# Reading a nanobody interface on DprA-like DNA processing chain A

A methionine near the end of a helix is the landmark of this site on the target, DprA-like DNA processing chain A. All three binding loops of the starting nanobody, CDR1, CDR2 and CDR3, gather around its flexible, nonpolar side chain.

Target sequence: MTHRVLITGSRDWTDRHAVGLALQSELEKHGEILILNGMCERGADLHAHEYYLMHGSKWVREKEFPADWSRDCTSSCYHKPRYRNGERYCPLAGHLRNQAMVDFGADVCLAFPLEDSRGTYDCMKRAKKAKIPVRNLGFGGERCQPRLNYHSMPHRGCILR

Starting nanobody: QWQLVESGGGLVQAGGSLRLSCTASGRGFGRYPMGWYRQTAGNEREWVAFILADGRTKYADSVKGRFTISRDNAKNTVYLQMNSLKPEDTAVYYCARILLLGRGGSEPDYWGQGTPVTVSS

The predicted pose of the binder on its target:
Amino acid sequence: MTHRVLITGSRDWTDRHAVGLALQSELEKHGEILILNGMCERGADLHAHEYYLMHGSKWVREKEFPADWSRDCTSSCYHKPRYRNGERYCPLAGHLRNQAMVDFGADVCLAFPLEDSRGTYDCMKRAKKAKIPVRNLGFGGERCQPRLNYHSMPHRGCILR
Amino acid sequence: QWQLVESGGGLVQAGGSLRLSCTASGRGFGRYPMGWYRQTAGNEREWVAFILADGRTKYADSVKGRFTISRDNAKNTVYLQMNSLKPEDTAVYYCARILLLGRGGSEPDYWGQGTPVTVSS
């Protein structure tokens, strides 16, 4: 059975090693994983995608869930359109993407929030509501205490406090 | 928990060949990318080559065309065939299990103990 791993985390997450070790631990435990990735161009999503680029095989696959930032906000949308770099975008798109990943279904959610990562906490909340086990590996959660030196002893995932 | 053991190093004349082996003790060997690094005295370890779980390979520019990485998943073993050896290939060679793409090509999460290679003129 393929083990489904939902990745969520801050766009500003910088610890690539923590993301890689968490995914490697899931692969070691379950033998085959499918990574559900929201495909943000930076942060935890990028680091999970970089893991996939190195490890991609019949044992490690990735399903992409990009947000549709260009969607129209109609009168039924609870948010007004916003602008970035002069282009209109829908601020609800990230939440819809998070719900789509949760609705697809996962066996675990690995979360990498920073203190003010509202999108990450939104995804974690949706996963919890769907009864997906959530492991918070970032701010306010399980504390990773790895030696972040690739010459050090191997890790079995994050060392929890 | 993985252990990696290299073998096949030694003394060889320039222009010669050596084949390095690395045997892994750990589950699921064929699922993981593997690589070779080398280190000369006083320098950082240098990436040499990696092989992915699906068989794709990549090499450092300094060894392209001379070195070949391969794996035998039934034997839990990765190989480095080194041909046309030069004195500058003299180093301790390390086997590694690869975690991520790094600045030098990859970031390992497990290392072997190393096997020394000396290429004489």

Every structure and binding effect described here is computed, and none is measured. Residues are numbered sequentially along each chain, without an antibody numbering scheme.

The methionine is target M54, and binder P33, F50, L52, I98 and L101 surround it. Each mutant is built from the incumbent, the best design so far, and compared with it.

## CDR1 and the helix bearing target Q24

The CDR1 swap Y32L makes predicted affinity fall steeply. The tyrosine lies against target Q24, L27 and E28, whereas the leucine mutant cannot be placed reliably on the target. A broad aromatic ring probably covers this helix face in a way that a smaller, branched side chain cannot.

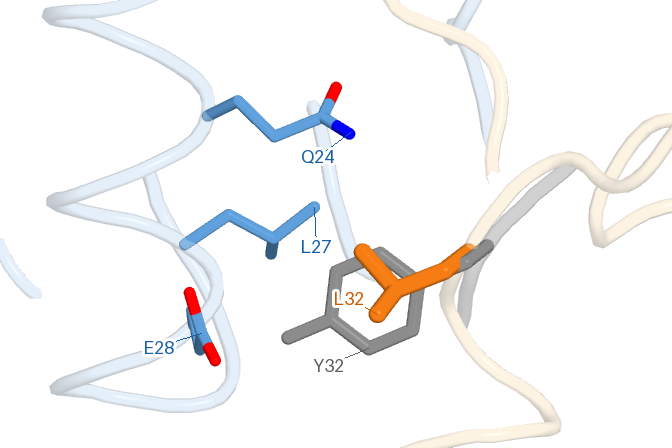
Binder swap Y32L beside target Q24, L27 and E28, with the old side chain in gray, the new one in orange and target residues in blue. Throughout, dashed lines are the polar contacts of just the one model drawn; a bond that most other predictions lack is treated as absent in the text.

## The loops around target M54 and R16

With S106P in CDR3, predicted affinity rises. Serine and proline both merely graze target M54, so direct contact does not explain the gain. Elsewhere, binder Y110 gains a hydrogen bond to target R147, while binder L100 leaves target Y51 and binder L101 loses its backbone hydrogen bond to target R16. Proline restricts the backbone and may favor a different set of the loop. This mutant becomes the incumbent.

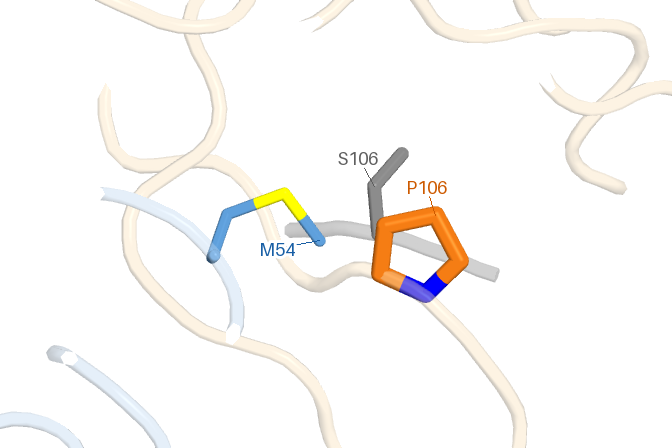
Binder swap S106P with target M54.

L101A, also in CDR3, leaves predicted affinity about the same. The leucine rests on target M54, while alanine only brushes target R16 and E50, and the incumbent's salt bridge from binder D109 to target R147 disappears. Neither lost contact seems essential in this setting. The incumbent keeps L101.

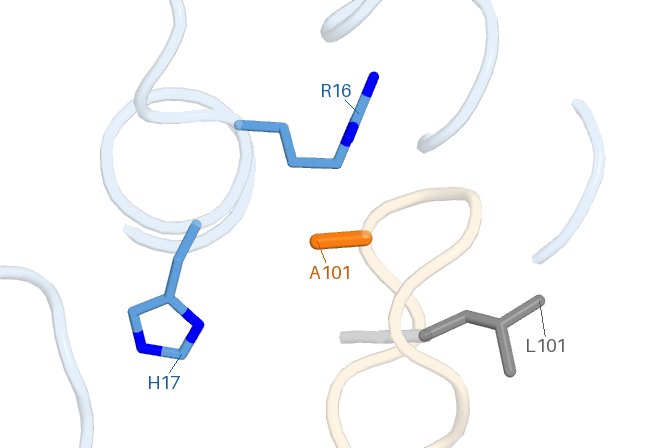
Binder swap L101A near target R16 and H17, with the old binder overlaid on the new pose.

The CDR3 mutant I98W ranks far lower. Isoleucine touches target M54 with its side chain and hydrogen bonds to target H55 through its backbone. With tryptophan, no dependable binding arrangement emerges, perhaps because the double ring is too large for a spot where the backbone comes so close to the target.

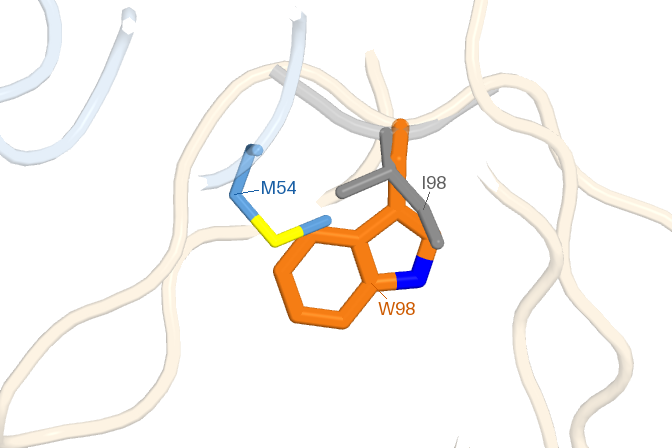
Binder swap I98W next to target M54.

L100E, two residues along, is predicted to diminish binding. Leucine leans on target R16. Glutamate keeps that contact, adds a salt bridge to it and hydrogen bonds to target H17, which looks attractive locally. However, binder D109 and Y110 lose their bonds to target R147, although binder R97 also escapes that residue's like charge. Those lost bonds, or the cost of stripping water from a carboxylate, may outweigh the new pairing.

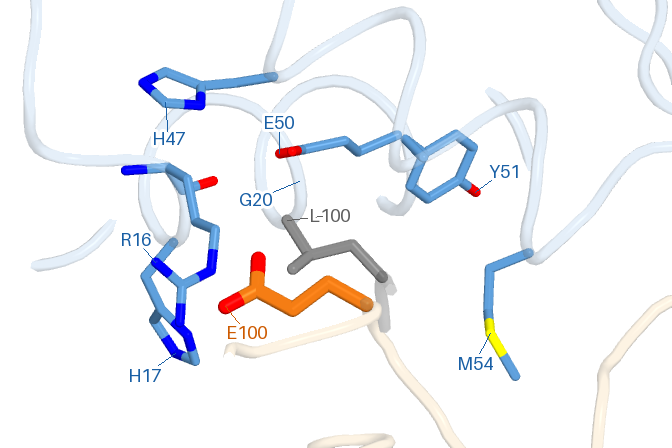
Binder swap L100E among target R16, H17, E50, Y51 and M54.

Predicted affinity is lower with L101Y. Tyrosine retains leucine's contact with target M54 and adds a backbone-to-backbone hydrogen bond with target E50, but binder R97, D109 and Y110 again part from target R147. Since alanine is tolerated here, a plausible reading is that extra bulk disturbs how the loop sits.

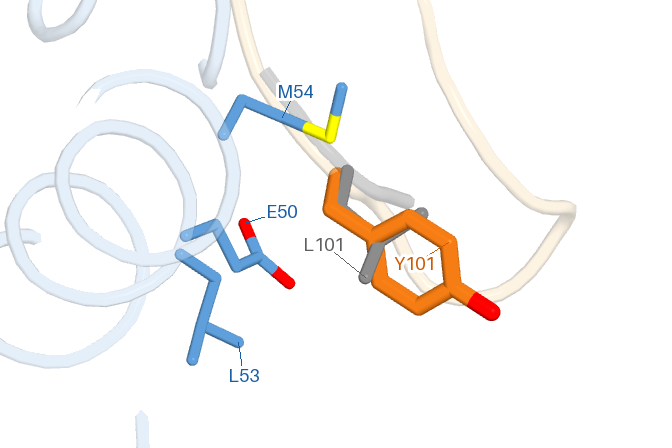
Binder swap L101Y with target E50, L53 and M54.

Together, L52N in CDR2 and G102H in CDR3 are predicted to boost binding. Asparagine gives up most of leucine's contact with target M54. Histidine, replacing a glycine that hardly reaches target R16, lies against both R16 and E50 and hydrogen bonds to the latter, a fitting role for a polar ring between charged side chains.

Binder L101 also gains contact with target L53, while binder R97 leaves target Q24 and binder D109 loses its salt bridge to target R147. The histidine is a tempting explanation, but neither swap is tested alone. Both pass into the new incumbent.

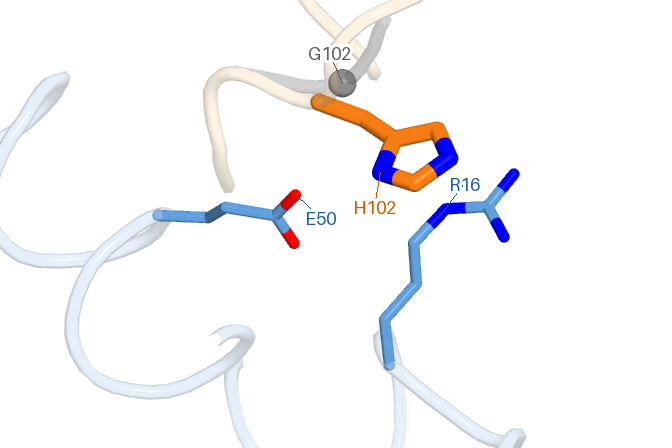
Binder swap G102H beside target R16 and E50.

## CDR3 from its base to its tip

After R97Q, at the base of CDR3, predicted affinity is far lower. Arginine forms a salt bridge with target E28, despite sitting near the positive charge of target R147. Neutral glutamine can neither form that bridge nor suffer that repulsion, and the mutant has no trustworthy modelled complex. The attraction to E28 appears to matter more.

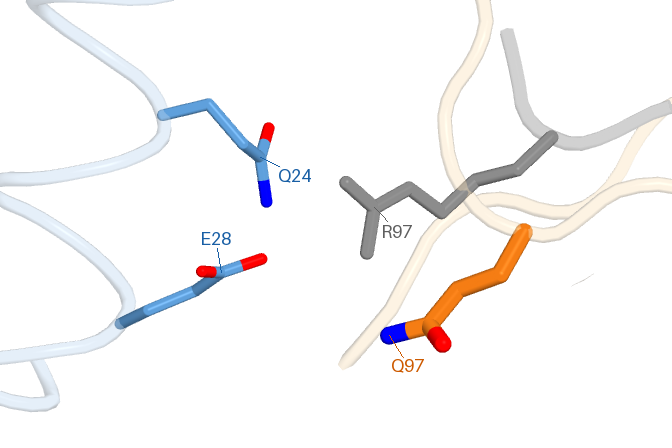
Binder swap R97Q facing target Q24 and E28.

L101Y, now made on the incumbent carrying N52 and H102, ranks far lower. Here leucine already has the backbone hydrogen bond to target E50 and touches target L53 and M54. Tyrosine keeps the bond and M54 but loses L53. Binder H102 and Y110 also lose close contact with target E50 and R147, respectively, though binder R97 regains target Q24. The same swap may cost more now because it disrupts a closer fit.

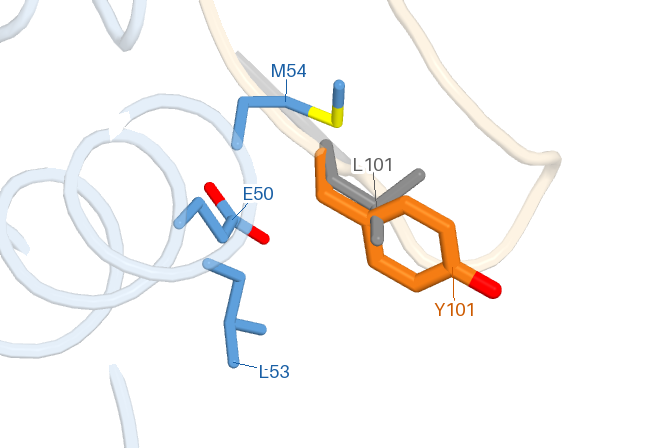
Binder swap L101Y alongside target E50, L53 and M54.

Pairing D109L with Y110S at the end of CDR3 makes predicted affinity fall sharply. Position 109 only skims target L21 and Q24 either way, while serine loses the tyrosine's hydrogen bond and contact with target R147. The whole nanobody shifts: binder N52 and L100 make new contacts with target M54, but binder P33 and F50 come away from it. Removing the tyrosine may contribute, though the pair does not isolate its effect.

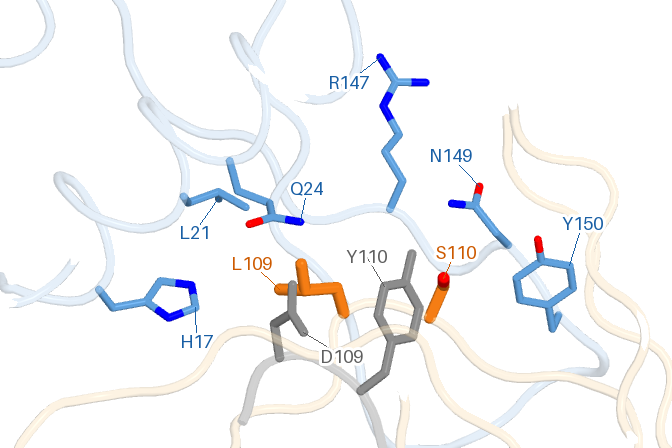
Binder swaps D109L and Y110S near target L21, Q24, R147 and N149.

D109F on its own gives higher predicted affinity. Where aspartate makes only glancing contact, phenylalanine settles against target L21 and Q24. Its ring plausibly supplies the reach and nonpolar surface to cover this patch, which leucine scarcely touches in the preceding mutant. The gain comes even though binder Y32 and L99 relinquish target Q24 and binder Y110 no longer rests on target R147. F109 joins the incumbent.

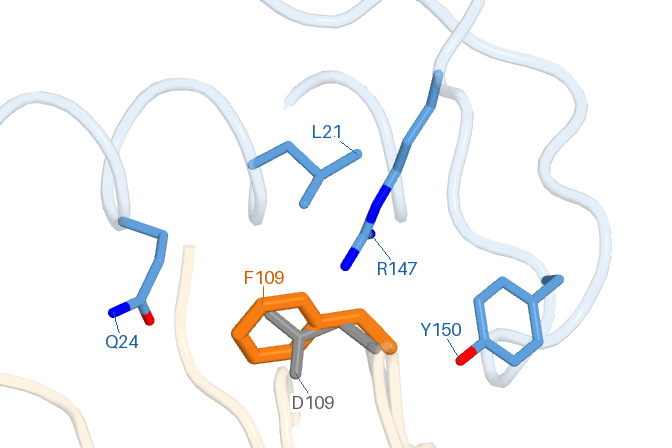
Binder swap D109F with target L21, Q24, R147 and Y150.

## CDR3 across target R16, H17 and H55

The CDR3 double swap L100V and R103N is predicted to diminish binding greatly. In the incumbent, L100 spans target R16 and E50, while R103 has little contact with E50. The mutant's placement is too uncertain to read new contacts from. Valine may be too short for that span, but the loss of arginine's charge could also matter.

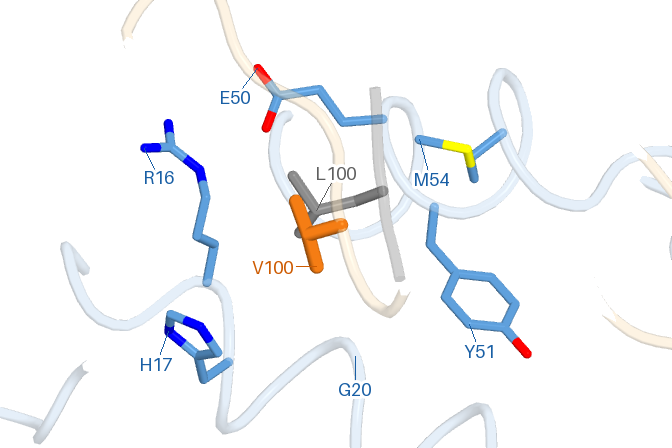
Binder swap L100V amid target R16, H17, E50, Y51 and M54.

Predicted affinity falls a long way when I98T accompanies L99F. Binder I98 lies on target M54, L99 nestles among target H17, G20, L21 and Y51, and both backbones hydrogen bond to target H55. The mutant finds no convincing fit. Threonine offers less nonpolar surface and phenylalanine may crowd the hollow, so either could be responsible.

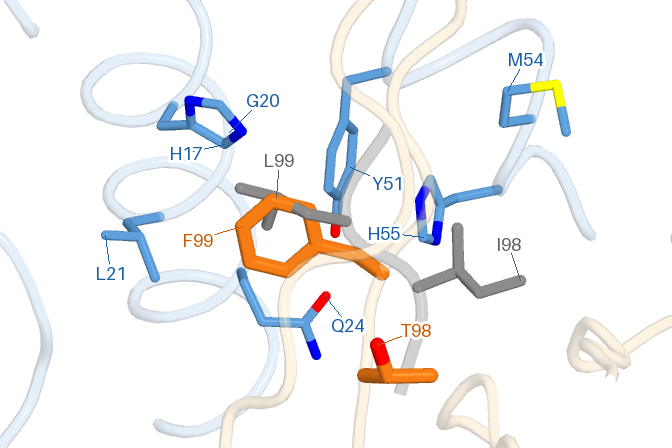
Binder swaps I98T and L99F with target H17, G20, L21, Y51, M54 and H55.

E107Y, later in CDR3, ranks much lower. Glutamate forms a salt bridge with target R16 and a hydrogen bond with target H17. Tyrosine makes neither, lying instead against target H17 and H155. Binder P33 and F50 lose target M54 as binder N52 and L100 engage it, and binder D54 leaves target S57. The charge pair seems to help position the wider interface.

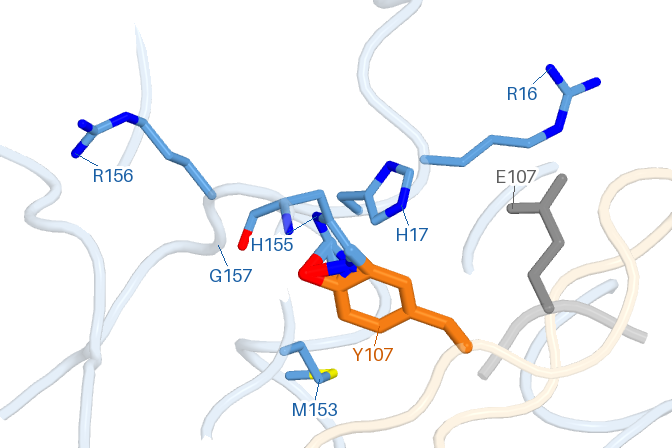
Binder swap E107Y near target R16, H17 and H155.

For L99S combined with L100E, predicted affinity is much lower. The two leucines occupy the hollow by target G20 and the surface across target R16 and E50, and without them the model gives no reliable bound orientation. Two polar replacements probably sacrifice too much nonpolar contact. L100E alone ranks lower on an earlier incumbent, but its share here is unknown.

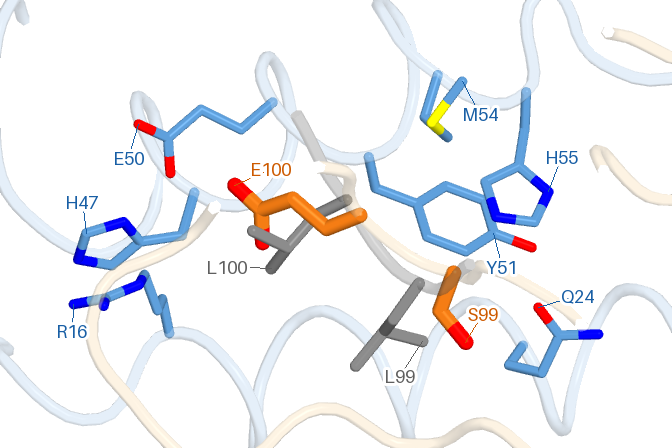
Binder swaps L99S and L100E, overlaid on the earlier design's pose, near target R16, Q24, E50, Y51 and H55.

The mutant carrying I98G and L100D ranks far lower. The original side chains meet target M54 and the target's R16 and E50, respectively, and where the mutant would sit remains unresolved. Glycine removes a side chain and loosens the backbone, while aspartate could put a negative charge near E50. Their effects cannot be separated, and the incumbent stands.

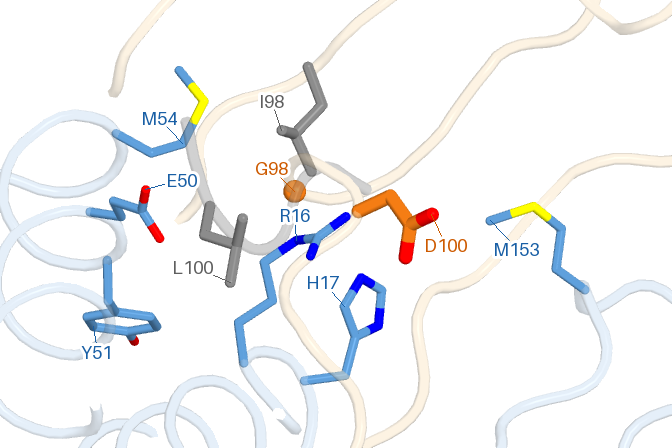
Binder swaps I98G and L100D, overlaid on the earlier design's pose, near target R16, E50, Y51 and M54.

## The whole interface

The best design overall carries L52N, G102H, S106P and D109F. Its predicted affinity is far higher than that of the starting nanobody, and its interface is modelled with confidence.

Final nanobody: QWQLVESGGGLVQAGGSLRLSCTASGRGFGRYPMGWYRQTAGNEREWVAFINADGRTKYADSVKGRFTISRDNAKNTVYLQMNSLKPEDTAVYYCARILLLHRGGPEPFYWGQGTPVTVSS

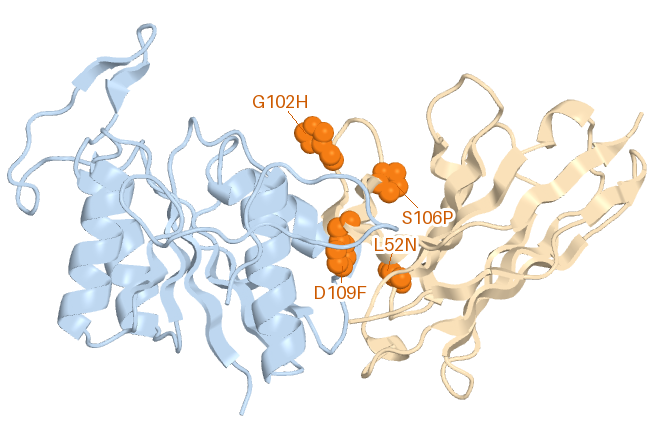
The final complex, with the target in pale blue, the binder in pale orange and side chains that differ from the start as orange spheres.

The predictions favor a nonpolar center: binder P33, F50 and I98 around target M54, L99 in the hollow beside target G20, and L100 across target R16 and E50. Backbone hydrogen bonds tie this stretch of CDR3 to target H55 and E50. Along the helix bearing target L21 to E28, they favor aromatic rings at binder positions 32 and 109.

Charge is favored in specific pairs, binder R97 with target E28 and binder E107 with target R16. Proline is preferred to serine at binder position 106, and H102 is supported in combination with N52.

The predictions argue against breaking either salt bridge, placing bulky rings at binder positions 98 or 101, making positions 98 to 100 more polar, or combining D109L with Y110S. They favor a snug, nonpolar CDR3 core flanked by aromatic contacts and matched charges.